Substitutions in a nanobody designed against Golgi SNAP receptor complex member 1

The target was Golgi SNAP receptor complex member 1 from Pentapetalae, possibly a single domain of it: MEVSSSWDALRKQARKLEAQLDEQMNSYRKVVSTKVSTKSDTTETDLESGIDQLLKQLQQLNSQMQAWVSSGGSEMVSHTLTRHQEILQDLTQVLWVLNQ

The starting nanobody, numbered sequentially along its chain, was: QVQLQESGGGLVQAGGSLRLSCAASGNTISTYAVGWYRQAPGKERELVASINSGGRTNYADSVKGRFTISRDNAKNTVYLQMNSLKPEDTAVYYCAAVKSPLGLPFPDYEDDYNYWGQGTQVTVSS

Modelled complex:
Amino acid sequence: MEVSSSWDALRKQARKLEAQLDEQMNSYRKVVSTKVSTKSDTTETDLESGIDQLLKQLQQLNSQMQAWVSSGGSEMVSHTLTRHQEILQDLTQVLWVLNQ
Amino acid sequence: QVQLQESGGGLVQAGGSLRLSCAASGNTISTYAVGWYRQAPGKERELVASINSGGRTNYADSVKGRFTISRDNAKNTVYLQMNSLKPEDTAVYYCAAVKSPLGLPFPDYEDDYNYWGQGTQVTVSS
């Protein structure tokens, strides 16, 4: 049985990605909301691509945290995972809305 | 960069009330999540309440129903209204902040906060 601080490492990595996504999604929203017609902006495309990559990484971390919880996590750890899953869902929904 | 300054602490009798203020300077607090933490002598620092930039709140079980966190972005200040105070609430109270412009919910972990005030003492006598 592996007893370690790996849960804490996963949690901290997820928070770092969530903070990056919060900032990049805000930048993307500003670019999309101020977009002038006819311009295909490489900045917009780069931001969207970076956000997609970070969301994939965050989903992988959430899956790893879920596996950790399933292998014997406590009630407190399970509650923490639920909050991270909610944030991932919210971030995914914000991107969906901005792309409409 | 944001600087935080707490105020409103003091000595109060059990059952009384205090309102703590966390005044921000150097940047608007409107794009920040803010948390109140407290540390009693000989104990670990613990979350009391938090509020994200969108106004969503979270409370420690020990203070639910007695404490209310709020934000006033026009005054660049976050408040902690503390009612029905108990001697167990005696501690140094700190406000802390982290930039979160979208207002998404955050897990409230101490090490996620980048900016901290110096603290204000609250003493509840029996």

All structures and binding effects described here were computed, and none was measured.

The first substitution was Y109N, in the binder's CDR3 loop. The tyrosine had rested against target R11 and T80 and hydrogen-bonded to T80. When Y109N was introduced, predicted binding improved. Asparagine kept only the R11 contact, and binder D111 lost its salt bridge to target K12, but binder L104 reached target D22 and binder P105 settled against target E86 and I87. The smaller side chain may have let the loop seat better. This variant became the parent sequence.

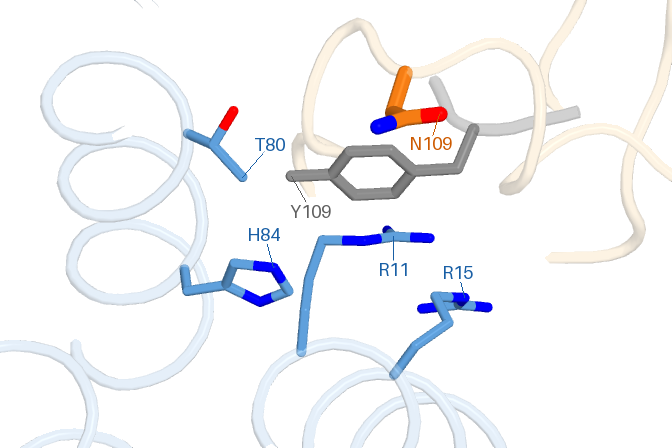
Y109N near target R11, R15, T80 and H84, with the old side chain in gray, the new one in orange and target residues in blue. Each close-up shows one of several predicted models, with close polar atoms joined by dashes; the discussion ignores those that don't recur across predictions.

D112E lengthened a CDR3 aspartate that formed a salt bridge with target R11 and lay against target R15. It was predicted to impair binding severely. The variant could not be placed reliably on the target. Since the charge was unchanged, the position seemed sensitive to how far the carboxylate extended from the backbone.

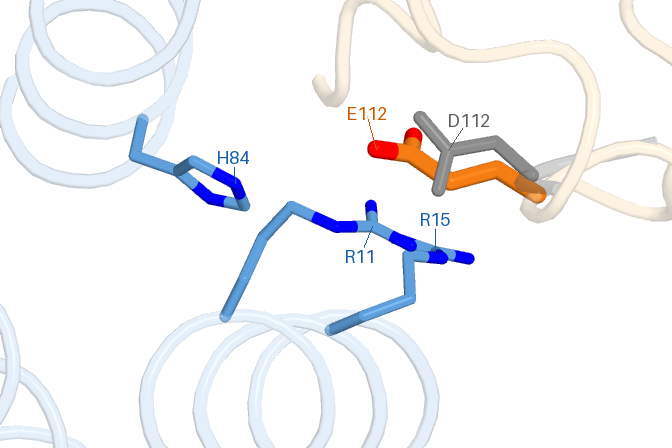
D112E laid onto the parent's pose, with target R11, R15 and H84.

S100N replaced a CDR3 serine that hydrogen-bonded to target D22. The S100N variant was predicted to bind less strongly, and its position on the target was uncertain. Asparagine can also donate a hydrogen bond, but its larger amide may have fitted the loop poorly.

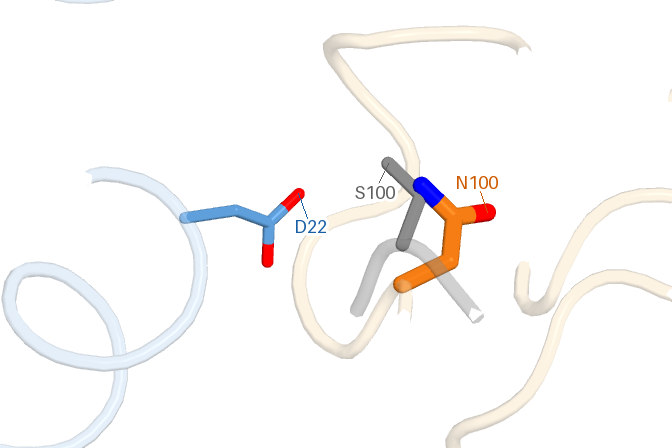
S100N beside target D22.

D111N exchanged an acid for an amide at a CDR3 position that formed a salt bridge with target R11. With this substitution, the binder was predicted to hold the target more loosely. The asparagine only grazed R11, and binder P105 drew away from target E86 and I87. The two side chains are nearly the same shape, so the missing charge was the likely cause.

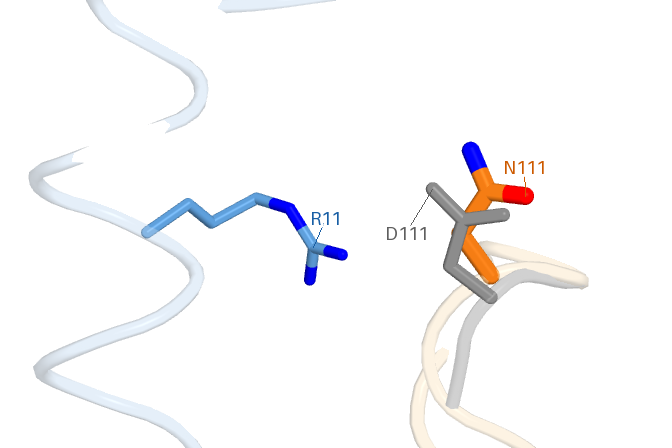
D111N beside target R11.

D112L put a hydrocarbon side chain in place of the aspartate that met target R11 and R15. When it entered the parent sequence, predicted binding declined sharply, and no dependable binding arrangement emerged. Leucine cannot pair with arginine's charge. Taken with D112E, this suggested that the site needed both a negative charge and a short side chain.

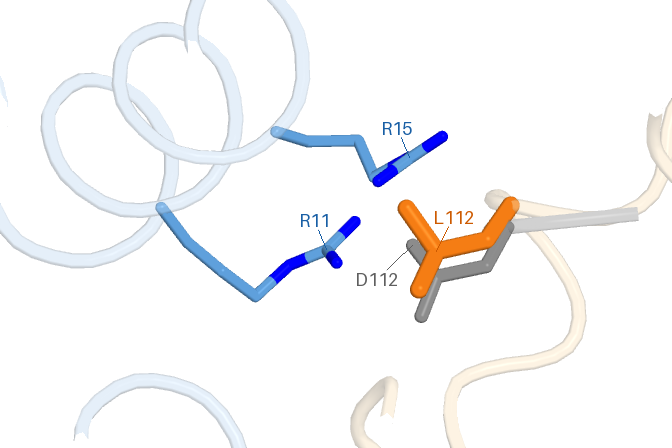
D112L laid onto the parent's pose, with target R11 and R15.

F106W enlarged a CDR3 aromatic residue that only brushed target R83. It was expected to weaken binding. Tryptophan made glancing contact with target R15 and R83, and binder D111 regained its salt bridge to target K12. The larger ring found little to rest on, though the contacts did not explain the decline.

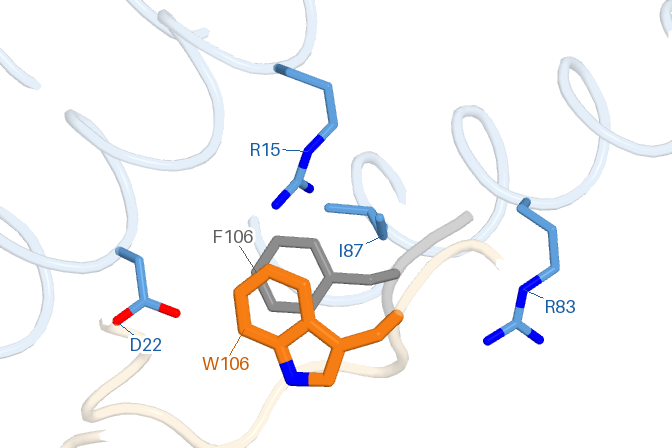
F106W among target R15, D22, R83 and I87.

P101S changed a CDR3 proline that sat against target D22 and N26. The P101S variant was predicted to bind far less strongly, and its placement was unreliable. Serine frees the backbone while offering little surface for packing, and the combination might have unsettled this part of the loop.

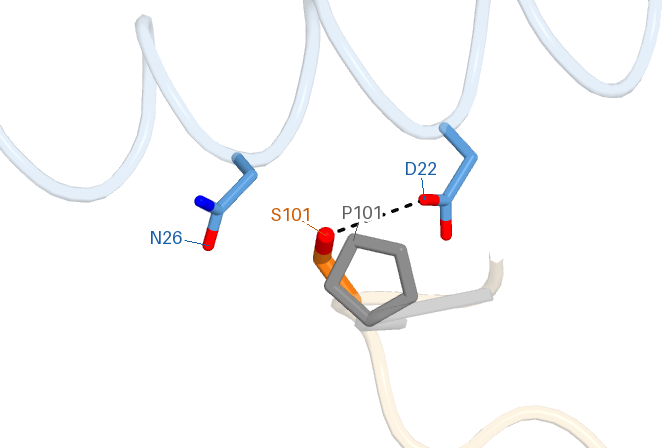
P101S beside target D22 and N26.

P107I replaced another CDR3 proline, one in marginal contact with target R83. This binder was predicted to hold the target about as tightly as the parent sequence did. Isoleucine leaned on target R15, while binder L102 lost contact with target N26. The gain and loss may have offset each other, and the substitution was not kept.

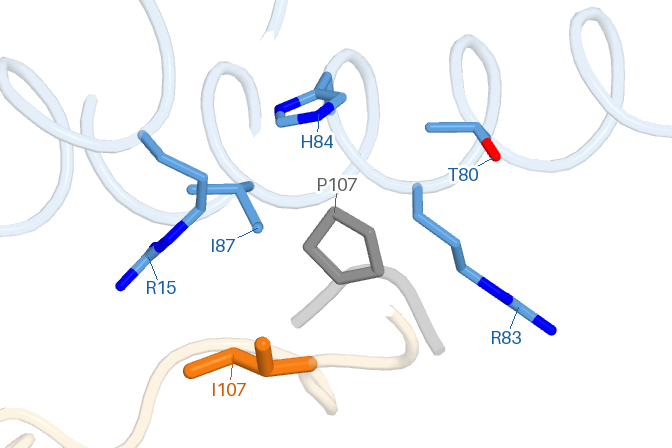
P107I among target R15, T80, R83, H84 and I87.

R56Y lay in CDR2, where the binder's arginine made only faint contact with target D90. When R56Y was introduced, computed binding fell steeply, leaving no well-defined complex. So light a contact hardly explained so large an effect. The arginine may have supplied longer-range attraction to target E86 and D90, or helped to support the binder's own loops.

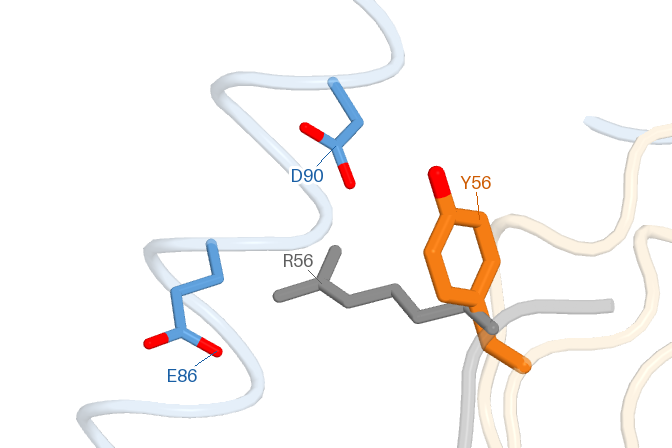
R56Y near target E86 and D90.

P101R put a long, positively charged side chain in place of the proline that lay against target D22 and N26. It was predicted to impair binding greatly, and the variant had no trustworthy placement. Target D22 and E23 might have seemed natural partners for arginine, but its flexible chain perhaps could not replace the proline's compact packing surface.

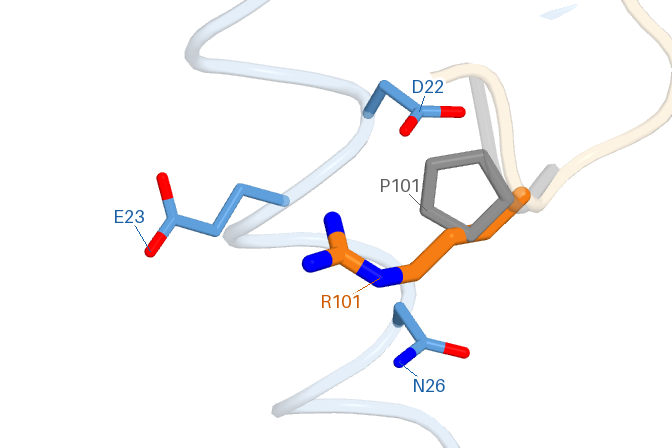
P101R near target D22, E23 and N26.

N109W returned an aromatic ring to the position where the binder's asparagine touched target R11. The N109W variant was expected to bind less strongly. Tryptophan spread across target R11, T80, R83, H84 and I87, and binder P107 reached target R15, but binder P105 lost target E86 and I87. Those P105 contacts had also been absent with tyrosine at 109, suggesting that a large ring here gained local contact at the expense of the loop's overall fit.

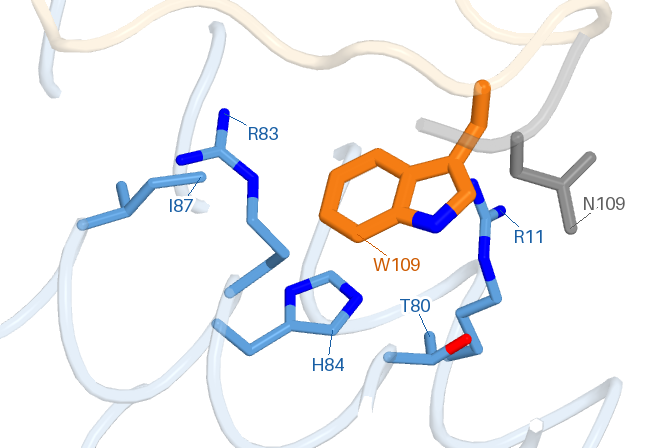
N109W among target R11, T80, R83, H84 and I87.

D108E lengthened the CDR3 aspartate that formed a salt bridge with target R83. The resulting binder was expected to hold the target much as the parent sequence did. Glutamate preserved the bridge and added a hydrogen bond to target H79, while binder P105 lost target E86. Unlike position 112, this site apparently had room for either acid. The aspartate was retained.

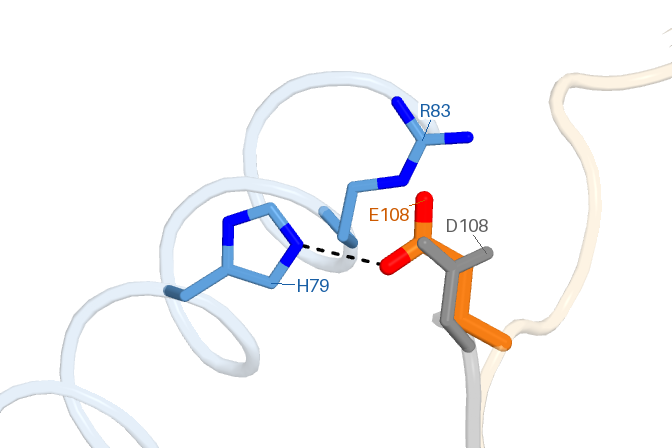
D108E beside target H79 and R83.

P101I placed a branched hydrophobic residue where the proline met target D22 and N26. When it was introduced, predicted binding held steady. Isoleucine kept both contacts, and its backbone, which unlike proline's has an NH group, hydrogen-bonded to D22. Binder L104 moved from target D22 to D90 and binder P107 reached target R15, while binder S100 lost its bond to D22 and binder P105 lost target E86. The proline ring was evidently dispensable if another residue packed in its place. The parent sequence stayed unchanged.

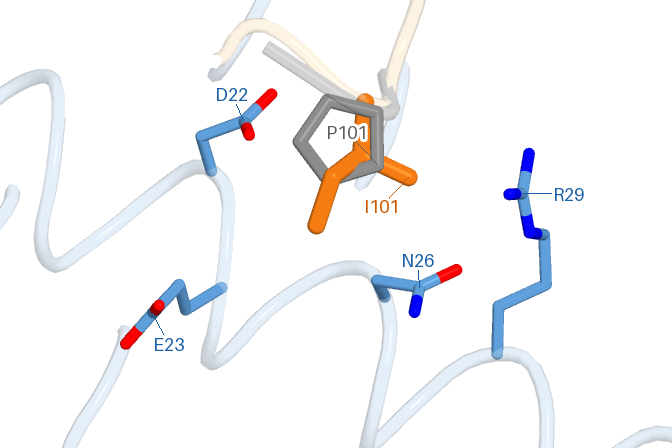
P101I near target D22, E23, N26 and R29.

P105I replaced the CDR3 proline that rested on target E86, I87 and D90. It was predicted to improve binding. The binder shifted on the target, and isoleucine lay against target E18 and A19, on a different helical stretch. Binder P101 gained target E23, and binder L104 traded its packing on target D22 for a backbone hydrogen bond to it. Removing the ring may have let the loop rearrange, with isoleucine covering the small alanine and the nonpolar stem of the glutamate. This variant became the parent sequence.

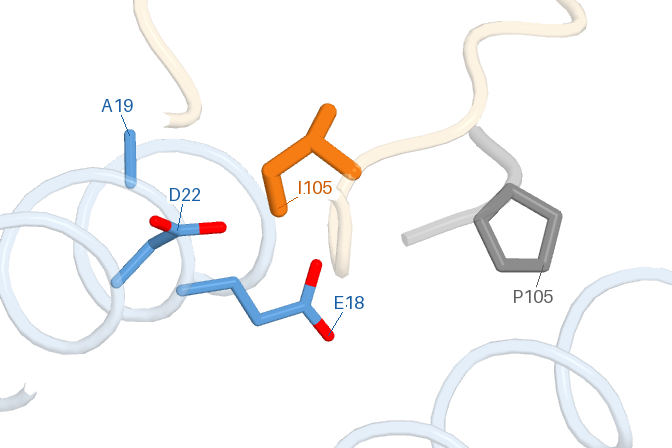
P105I with target E18, A19 and D22, the old binder laid onto the new pose.

F106E introduced an acid at a binder position whose backbone now hydrogen-bonded to target R83. The F106E variant was predicted to bind about as strongly as the parent sequence. Glutamate only skimmed target R15, and the backbone bond was gone. The added charge apparently found no firm partner, and the phenylalanine was kept.

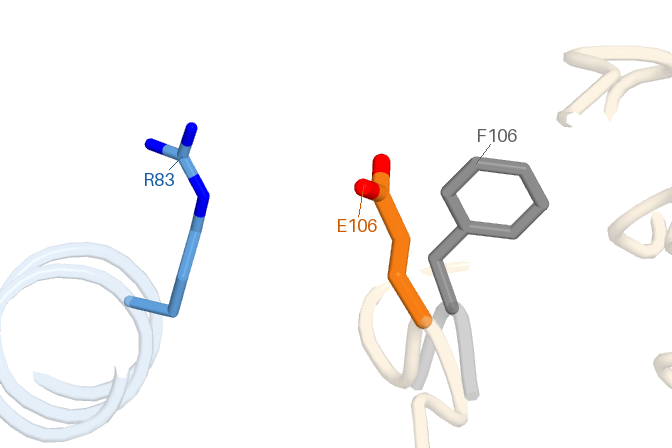
F106E beside target R83.

P101Y put an aromatic ring in place of the proline, which now touched target D22, E23 and N26. With it, the binder was predicted to hold the target more tightly. Tyrosine covered the same residues and added a backbone hydrogen bond to D22, and binder I105 also reached D22. Binder S100 and L104 lost their hydrogen bonds to D22, and binder L102 lost target N26. Isoleucine had made the same backbone bond without benefit, so the broad ring may have been what helped, although the two were tried in different parents. P101Y was carried forward.

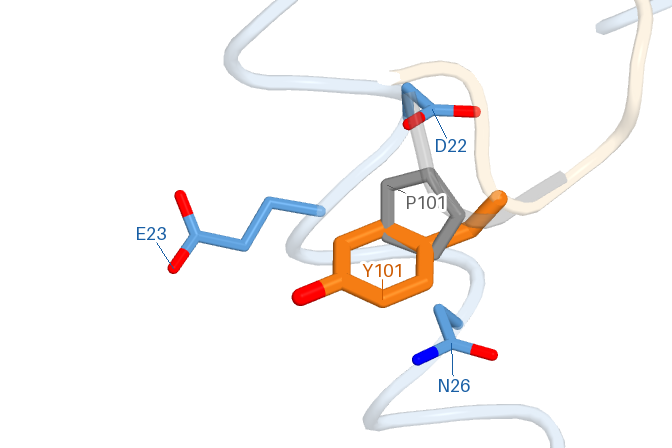
P101Y against target D22, E23 and N26.

F106E was then tried in this new parent sequence, where the phenylalanine's backbone still bonded to target R83. When it was introduced here, predicted binding declined. Yet glutamate packed against R83, formed a salt bridge with it and made backbone hydrogen bonds to target R15 and R83, while binder D108 gained a salt bridge to R15. These contacts did not explain the result. Exposed charge pairs can repay little of the cost of shedding water, and the same substitution can fare differently as its neighbors change.

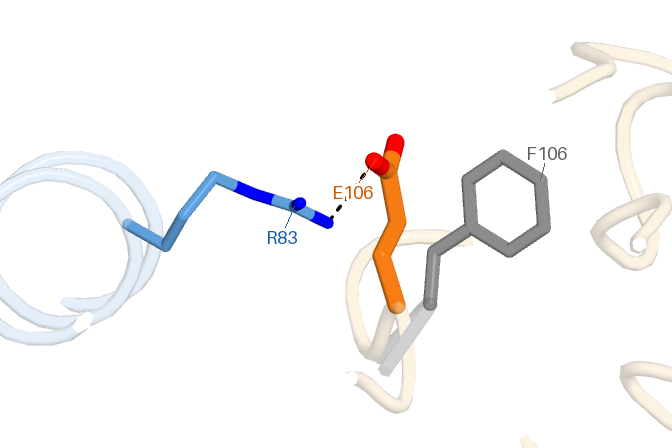
F106E beside target R83.

L104I altered the branching of a CDR3 leucine that lay on target D90 and L91. It was expected to impair binding. Isoleucine kept both contacts and added target I87, so no lost contact accounted for the decline. Branching closer to the backbone may have suited the loop or this surface less well.

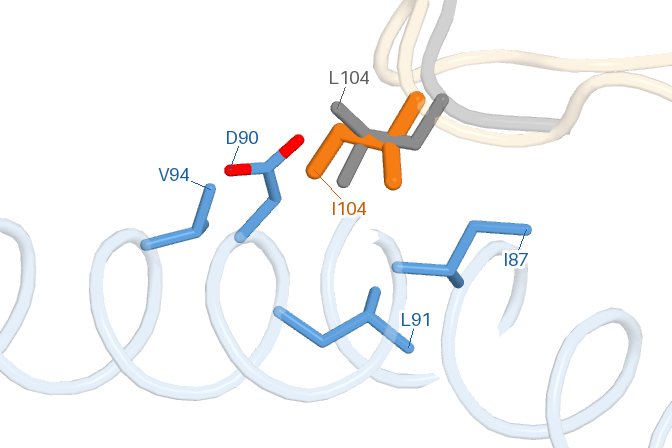
L104I among target I87, D90, L91 and V94.

P107T placed a small polar residue where the binder's proline lightly touched target R15 and R83. The P107T variant was predicted to bind less strongly. Threonine made no lasting target contact. Binder L102 regained target N26, but binder F106 lost its backbone bond to R83, binder D111 its salt bridge to target R11, and binder D112 its bridge to R15. Proline may have held these neighbors in place, a role that the more hydrophobic isoleucine had seemed able to fill in an earlier parent.

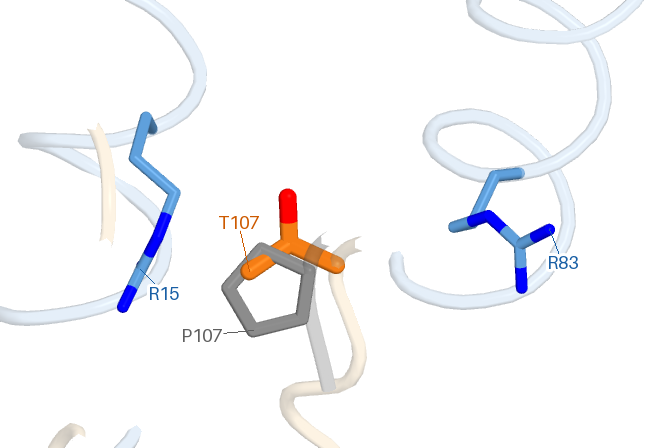
P107T near target R15 and R83.

The best design combined Y109N+P105I+P101Y. It was predicted to bind far better than the starting nanobody, with moderate confidence in the modelled interface. Its sequence was: QVQLQESGGGLVQAGGSLRLSCAASGNTISTYAVGWYRQAPGKERELVASINSGGRTNYADSVKGRFTISRDNAKNTVYLQMNSLKPEDTAVYYCAAVKSYLGLIFPDNEDDYNYWGQGTQVTVSS

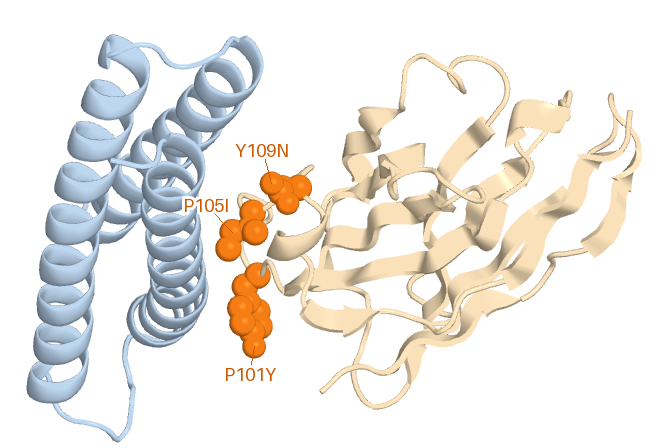
The final complex, with the target in pale blue, the binder in pale orange and the side chains that differ from the start as orange spheres.

The predictions favored a CDR3 that combined packing on the target's helices with precisely placed acids. Target D22 was central, making hydrogen bonds with the backbone of binder Y101 and L102. The preferred side chains were a broad aromatic at binder 101 over target D22, E23 and N26, isoleucine at 105 over target E18, A19 and D22, and leucine at 104 on target D90 and L91. Binder L102, which was never varied, covered target D22 and M25. The target's R11 and R15 called for aspartates at binder 111 and 112, with a modest asparagine at 109 beside R11. Phenylalanine at 106, whose backbone bonded to target R83, and proline at 107 were not bettered, and 108 accepted either acid.

The predictions argued most strongly against lengthening or removing the acid at binder 112, putting serine or arginine at 101, and replacing R56 with tyrosine. They also disfavored large rings at 109, asparagine at 100 or 111, isoleucine at 104, threonine at 107, and tryptophan at 106, as well as glutamate there once Y101 was present. Extra contacts alone were a poor guide on this target, where the fit of the whole loop appeared to matter more.